# Editing a minibinder against a NifU family protein

The target is a SUF system NifU family Fe-S cluster assembly protein from Spirochaetales, or possibly one domain of it.

Target sequence: MTIEDELYREIILDNYKSKKNRGTLENATLKSEGANPSCGDELELFVELDGKTIKRATYEGAGCSICCASANMLCDAVSGRDLDEVRDVLRRFKAMLLEGGDADFPDELSDLEAMEGVKQYPVRIKCALLSWSTLELMLRKNEDAPQPGAQ

Starting binder, 72 residues: PSEEELERYVRENFPERDFGDPGNSEEGRRLAMEFFYYAERDRERAREILEELKRKGYKQPANQARYFLELQ

The two are predicted to dock like this:
Amino acid sequence: MTIEDELYREIILDNYKSKKNRGTLENATLKSEGANPSCGDELELFVELDGKTIKRATYEGAGCSICCASANMLCDAVSGRDLDEVRDVLRRFKAMLLEGGDADFPDELSDLEAMEGVKQYPVRIKCALLSWSTLELMLRKNEDAPQPGAQ
Amino acid sequence: PSEEELERYVRENFPERDFGDPGNSEEGRRLAMEFFYYAERDRERAREILEELKRKGYKQPANQARYFLELQ
């Protein structure tokens, strides 16, 4: 086990333990649920979308440390960002885990790089992706919803 | 069965599941492995273990066991 591996494990555990982004969201405009039964993961994602900007994201649920850590990281990564940036982060994160993409994120999102090690445990890849897949479905449904005054 | 026996059993028979999550207590981990050990051997015992997991608040292991029973 390298020093880098120990650091990544610590980052995951810190995000797992964090309560920063856990809870329902009073002004949520979007809500979606996801589950990964084999790991016992259950997740609900709450997003306040204002125009094309995610003002805040939070989550509730119960799951393994990787699932919850990834959900916490997701909330930090998307809060305050516009949807184009969010989709780019989502694409990069999925590519890192599924397609051999680089673990290369801006400094403020560098915690996401800790999830690269999950690739060594294929069973756990679903855990790391659950919140991101839930977000992807949420955003896709939002694009398909009727839009009063749409331009 | 000993903890070593449980670990070997789940590794061999449920390789797609991870019982070593650092978020789980030692008791929660052991009960989860015991659930899967008894799931084919003694259904009544397995259900008792699930109820114990729920009663003790071991949410992730309880979810794992519950989903297994629901999907059979």
């Amino acid at each position: 086990m390298t020093i880098e591996d120990e650091l990544y494990r610590e980052i995951i555990l810190d995000n797992y333990k964090s309560k920063k982004n856990r809870g329902t969201l009073e002004n949520a405009t979007l809500k979606s649920e996801g589950a990964n039964p084999s790991c016992g993961d259950e997740l609900e994602l709450f997003v306040e979308l204002d125009g094309k900007t995610i003002k805040r994201a939070t989550y509730e649920g119960a799951g393994c440390s990787i699932c919850c850590a990834s959900a916490n990281m997701l909330c930090d990564a998307v809060s305050g960002r516009d949807l184009d940036e969010v989709r780019d982060v989502l694409r990069r994160f999925k590519a890192m885990l599924l397609e051999g993409g680089d673990a290369d994120f801006p400094d403020e999102l560098s915690d996401l790089e800790a999830m690269e090690g999950v690739k060594q445990y294929p069973v756990r890849i679903k855990c790391a992706l659950l919140s991101w897949s839930t977000l992807e479905l949420m955003l896709r449904k939002n694009e398909d919803a009727p839009q009063p005054g749409a331009q | 069965p000993s903890e070593e026996e449980l670990e070997r059993y789940v590794r061999e028979n449920f390789p797609e599941r991870d019982f070593g999550d650092p978020g789980n207590s030692e008791e929660g981990r052991r009960l989860a492995m015991e659930f899967f050990y008894y799931a084919e051997r003694d259904r009544e015992r397995a259900r008792e273990i699930l109820e114990e997991l729920k009663r003790k608040g071991y949410k992730q292991p309880a979810n794992q066991a519950r989903y297994f029973l629901e999907l059979q």

The site spans target residues A35 to E42 and A62 to I66, along with E4, Y8, L13, Y16, V123 and R124. All structures and effects on binding here are computed, not measured. Each trial edits the current lead, initially the starting binder. Residues belong to the binder unless assigned to the target.

## Trial 1: Q60I

Q60, in helix 4, hydrogen-bonds to the backbone of target C39 and rests against target G63 and C64. Can the Q60I variant out-bind the current lead?

Result: No, it is predicted to fall far short, with no reliable pose. Isoleucine's side chain cannot form that hydrogen bond, a likely cause.

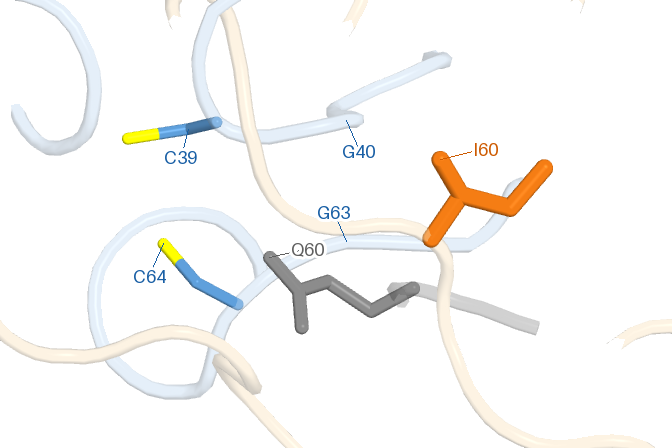
Q60I overlaid on the earlier pose near target C39, G63 and C64, with the old side chain gray, the new one orange and target residues blue. Here and below, any dashes link polar atoms that lie close in one sampled model; only those that persist from model to model count as bonds in the text.

## Trial 2: E16V + Y67Q + L71F

Loop residue E16 grazes target V123. In helix 4, Y67 and L71 lie against target P37, and Y67 hydrogen-bonds to target E42. Does E16V + Y67Q + L71F make a better binder?

Result: No, a far worse one in the prediction. Its placement is uncertain. Losing the tyrosine ring may matter, but no edit is isolated.

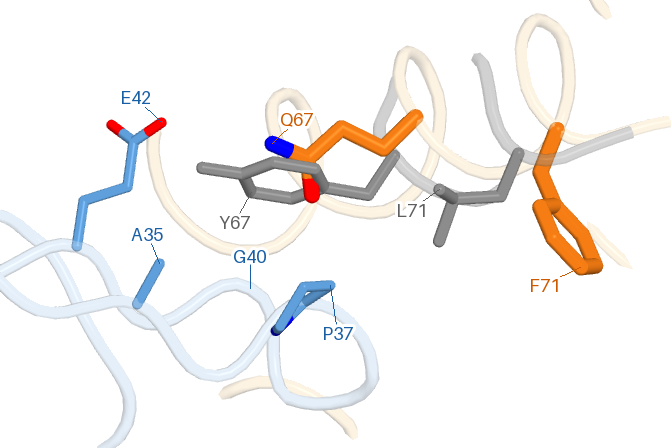
Y67Q and L71F overlaid on the earlier pose near target P37 and E42.

## Trial 3: R17S

Loop residue R17 hydrogen-bonds to the backbone of target S38. Gain, loss or no change from R17S?

Result: A predicted loss, without a dependable pose. Serine may be too short to reach the target.

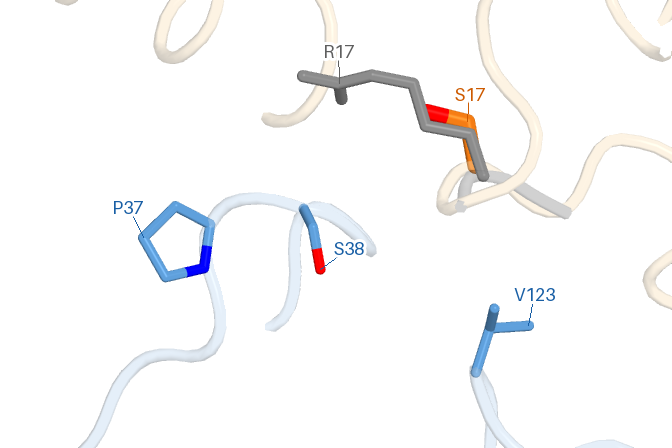
R17S beside target P37, S38 and V123.

## Trial 4: Q60L

Imagine changing only Q60, the partner of target C39's backbone, to leucine. How would affinity compare?

Result: Predicted affinity is much lower, and the binding geometry is unresolved. Leucine is about glutamine's size, which suggests that the polar amide is what matters.

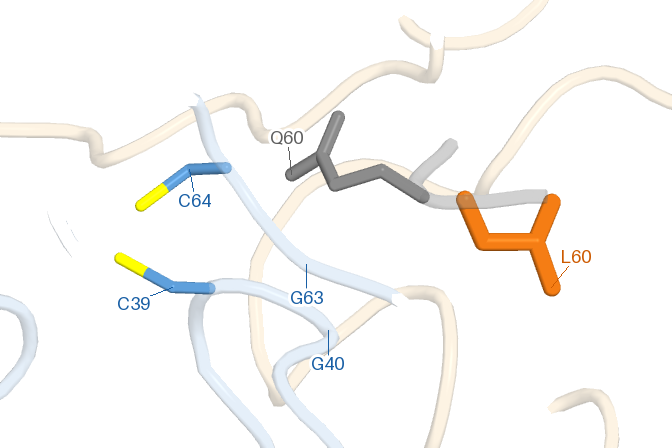
Q60L overlaid on the earlier pose near target C39, G63 and C64.

## Trial 5: R17Q + Q64I

R17 bonds to target S38's backbone, while Q64 in helix 4 touches target C39. Can R17Q + Q64I out-bind the current lead?

Result: No, it is predicted to fall short, with no clear pose. Shorter reach at 17 or awkward branching at 64 could be responsible.

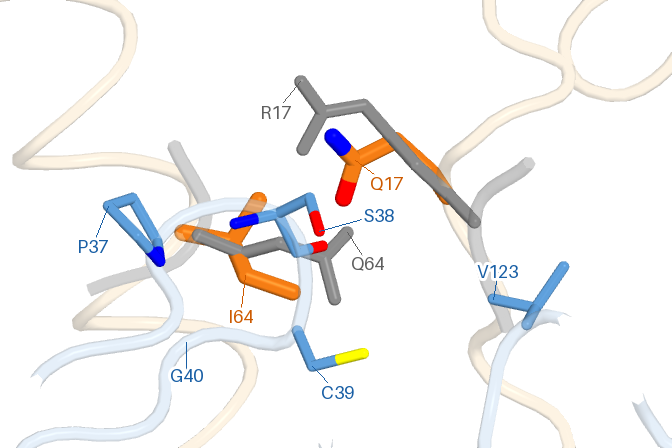
R17Q and Q64I beside target S38 and C39.

## Trial 6: D18Q + D21R

Both loop aspartates form salt bridges with target R124, and D21 also hydrogen-bonds to target S65. Does D18Q + D21R improve the binder?

Result: No, computed binding is far worse, and the contacts are uncertain. Removing two negative charges and adding a positive one probably repels target R124.

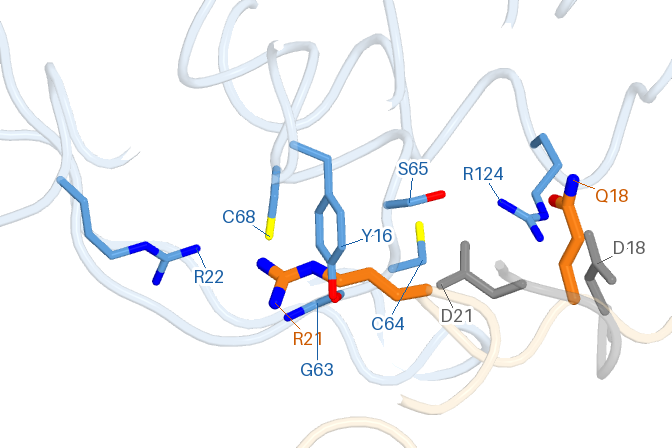
D18Q and D21R overlaid on the earlier pose near target S65 and R124.

## Trial 7: N63H

N63, in helix 4, sits against target G40 and hydrogen-bonds to its backbone. Gain, loss or no change from N63H?

Result: A large predicted loss, with no trustworthy placement. Histidine can hydrogen-bond too, but its ring may not fit so close to the target's backbone.

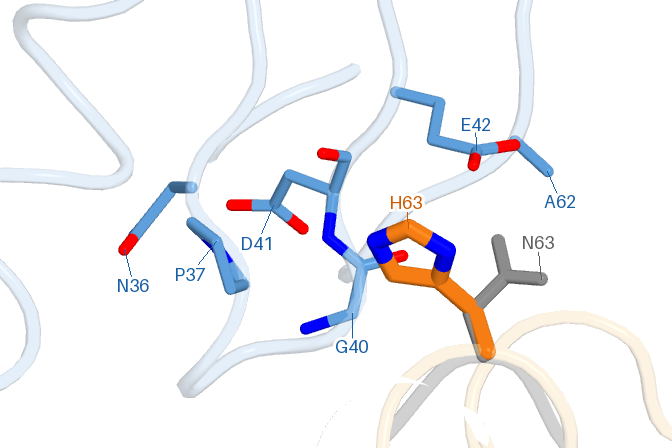
N63H overlaid on the earlier pose near target G40, D41 and E42.

## Trial 8: G23E + Q60A + L71R

Loop residue G23 skims target Y16 and S65, Q60 bonds to target C39, and L71 touches target P37. How would affinity compare with G23E + Q60A + L71R?

Result: Predicted affinity is lower, and the pose is in doubt. Losing the Q60 amide is a plausible cause, though either new charge could contribute.

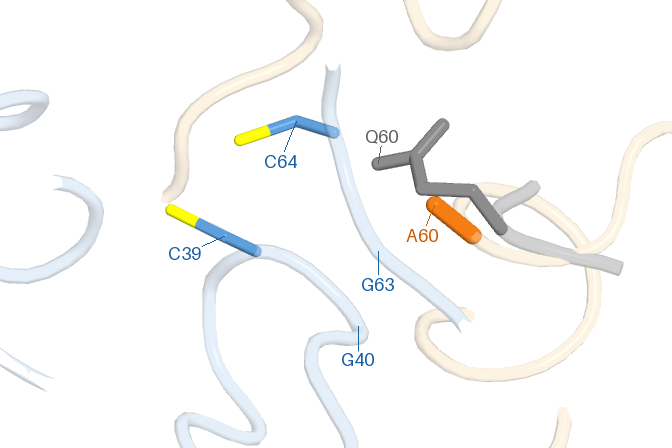
Q60A beside target C39, G63 and C64.

## Trial 9: E16W

E16 makes only glancing contact with target V123. Can the E16W variant out-bind the current lead?

Result: No, it falls short in the prediction. No reliable pose emerges, and the contacts do not explain the loss. The starting binder remains the current lead.

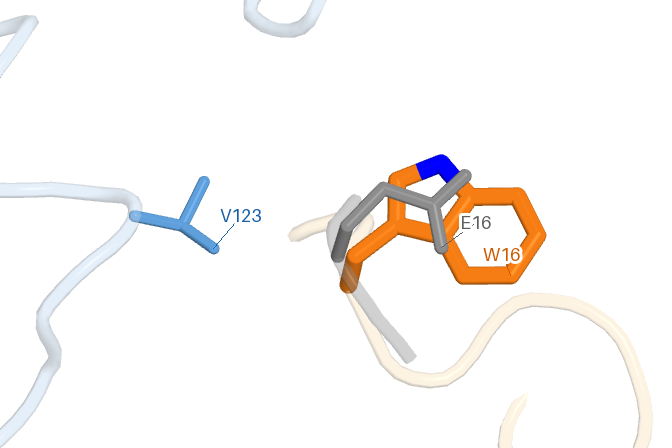
E16W beside target V123.

## Trial 10: R17Y + N24Y

R17 bonds to target S38's backbone, while loop residue N24 has no lasting target contact. Does R17Y + N24Y make a better binder?

Result: Yes, it is predicted to, and both edits carry forward. Y17 lies against target S38, Y24 stays unengaged, and Q64 gains a hydrogen bond to target S38's backbone. A large side chain at 17 may supply contact that serine and glutamine cannot, though neither edit is tested alone.

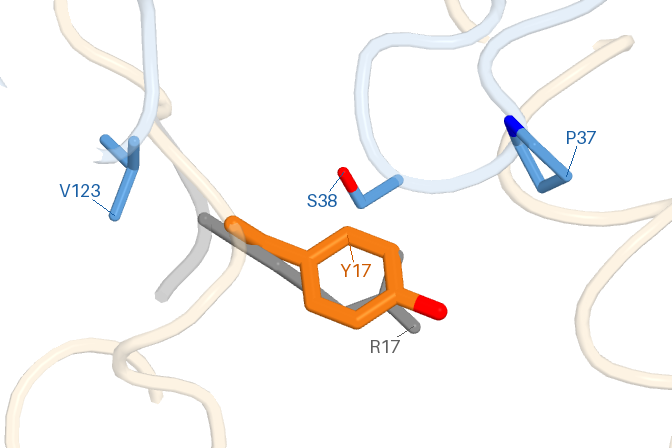
R17Y beside target P37, S38 and V123.

## Trial 11: D18P

D18 rests against target R124 and forms a salt bridge with it. Gain, loss or no change from D18P?

Result: A predicted gain, and this becomes the current lead. P18 nestles against target C39 and R124, while D21 and P22 gain contacts with target Y8, including a hydrogen bond from D21. Proline may hold the loop in a shape worth more than the lost salt bridge.

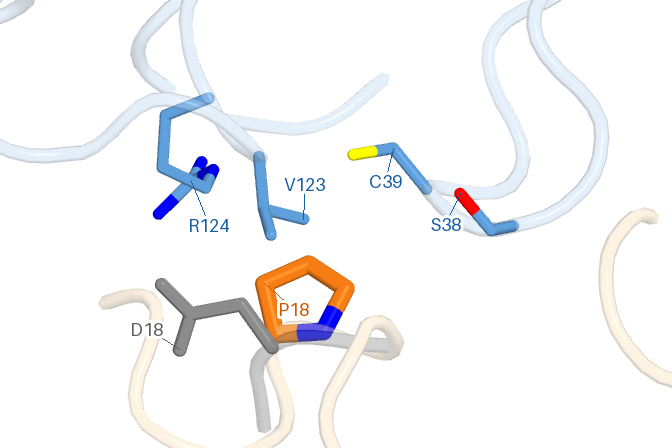
D18P beside target C39 and R124.

## Trial 12: E16L + D21Y + R66K

E16 now touches target V123, and D21 bonds to target Y8, S65 and R124. R66, in helix 4, forms a salt bridge with target E42. How would affinity compare with E16L + D21Y + R66K?

Result: Modelled affinity is much lower, with no settled pose. Lysine preserves the charge at 66, so suspicion falls mainly on replacing D21 with a bulky, neutral ring.

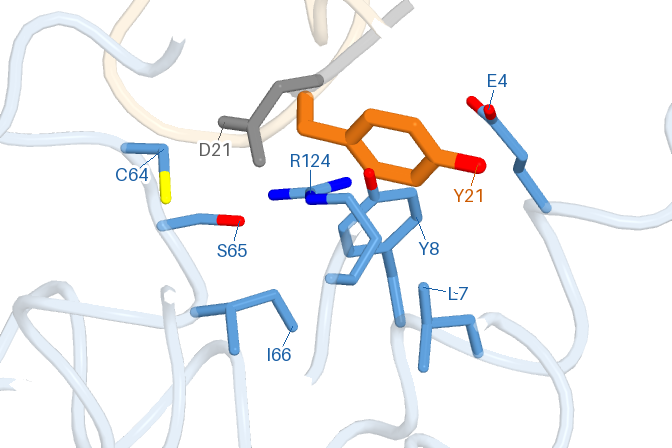
D21Y overlaid on the earlier pose near target Y8, S65 and R124.

## Trial 13: Y17T + P18L + P22A

In the loop, Y17 touches target S38, P18 meets target C39 and R124, and P22 meets target Y8, L13 and S65. Can Y17T + P18L + P22A out-bind the current lead?

Result: No, it is predicted to fall far short and cannot be placed reliably. Removing two prolines and a tyrosine may cost both rigidity and contact surface.

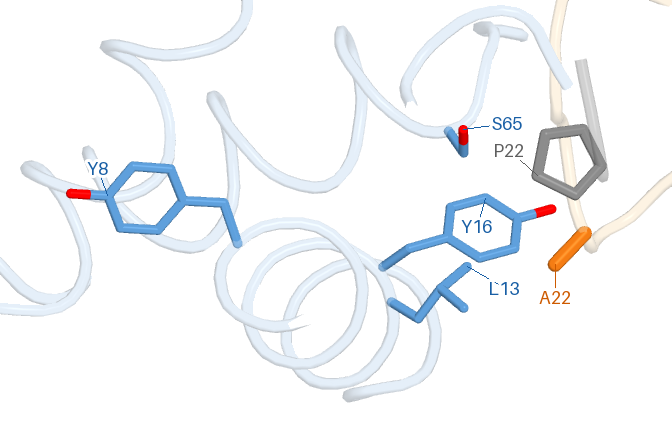
P22A beside target Y8, L13, Y16 and S65.

## Trial 14: G23I + E40Y + K59W

G23 skims target Y16 and S65, E40 in helix 2 has no persistent target contact, and K59 in helix 4 brushes target A62. Does G23I + E40Y + K59W improve the binder?

Result: Yes, predicted binding improves, and all three edits are kept. I23 fits against target Y16 and C64, and P22's backbone gains a hydrogen bond to target Y16. Y40 and W59 add no firm contacts, so hydrophobic packing at 23 is the likeliest explanation, though unproven.

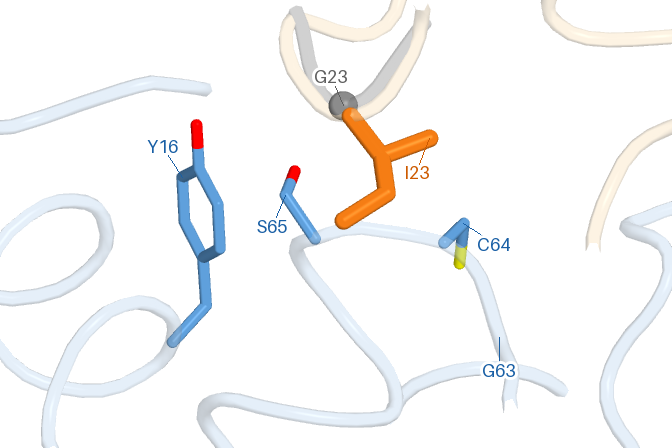
G23I beside target Y16, C64 and S65.

## Trial 15: P18S + Q60L

P18 meets target C39 and R124, and Q60 bonds to target C39's backbone. Gain, loss or no change from P18S + Q60L?

Result: A large predicted loss. S18 only grazes the target, L60 touches target G40, G63 and C64 without the hydrogen bond, and D21 loses its salt bridge to target R124. New hydrogen bonds from N63 and Q64 apparently cannot compensate.

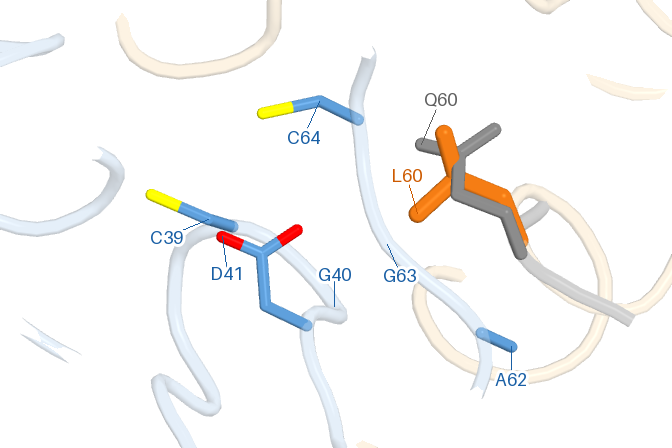
Q60L beside target C39, G40, G63 and C64.

## Trial 16: I23Q + Q60V + R66Y

I23 touches target Y16 and C64, Q60 bonds to target C39, and R66 pairs with target E42. How would affinity compare with I23Q + Q60V + R66Y?

Result: Computed affinity is much lower, and the pose is unresolved. Hydrophobic packing, a hydrogen bond and a salt bridge may all be lost together.

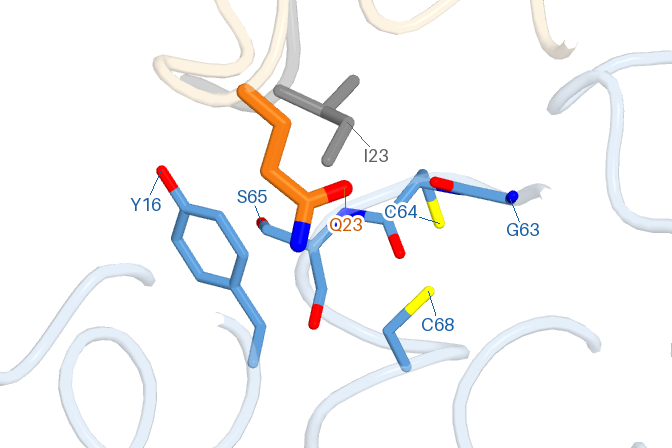
I23Q overlaid on the earlier pose near target Y16 and C64.

## Trial 17: D21S + I23E + Y67N

D21 bonds to target Y8, S65 and R124, I23 meets target Y16 and C64, and Y67 engages target P37 and E42. Can D21S + I23E + Y67N out-bind the current lead?

Result: No, it is predicted to fall far short, without a dependable pose. Serine cannot form D21's salt bridge, and the other edits probably sacrifice packing.

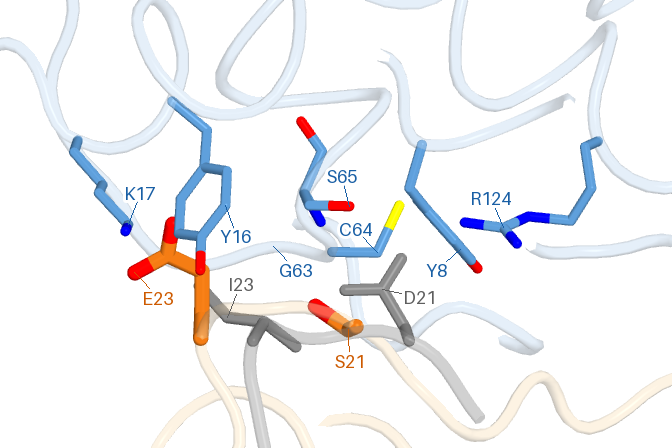
D21S and I23E overlaid on the earlier pose near target Y8, Y16, S65 and R124.

## Trial 18: E16M + G20S

In the loop, E16 brushes target S38 and V123, and G20 skims target E4 and Y8. Does E16M + G20S make a better binder?

Result: No, a far worse one in the prediction. M16 rests on target V123, while S20 makes no lasting contact. These contacts do not explain the loss; perhaps the loop needs a backbone shape that glycine allows.

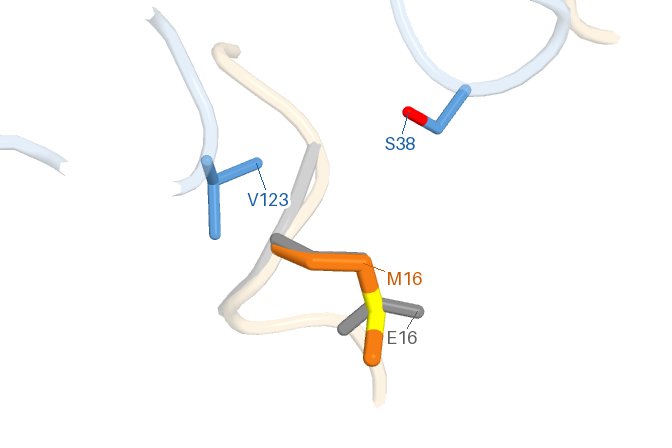
E16M beside target S38 and V123.

## The final design

The best design comes from trial 14 and carries R17Y + D18P + G23I + N24Y + E40Y + K59W. It is predicted to bind far better than the start, with a confidently modelled interface.

Final sequence: PSEEELERYVRENFPEYPFGDPIYSEEGRRLAMEFFYYAYRDRERAREILEELKRKGYWQPANQARYFLELQ

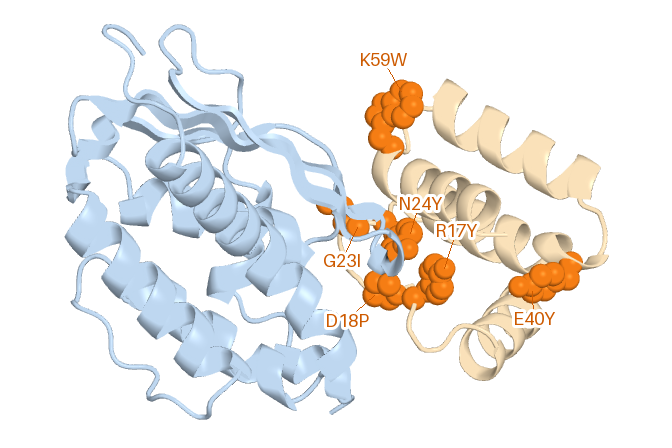
The final complex, with the target pale blue, the binder pale orange and side chains that differ from the start as orange spheres.

## What does this target want from a binder?

In the binder's loop, the predictions favor a small acidic residue, D21, facing target Y8, S65 and R124. Around it they favor rigid or hydrophobic side chains: Y17 against target S38, P18 against target C39 and R124, and P22 and I23 around target Y16. Of the retained edits, only D18P is shown to help on its own.

In helix 4, they favor amides at Q60, N63 and Q64, which hydrogen-bond to the target's backbone from S38 to G40. R66 supplies a positive charge for target E42, and Y67 bonds to that glutamate while covering target P37.

Single edits argue against isoleucine or leucine at 60, histidine at 63, serine at 17 and tryptophan at 16. Combined edits suggest, less directly, that replacing G20, D21, the loop prolines P18 and P22, I23, R66 or Y67 risks weakening predicted binding.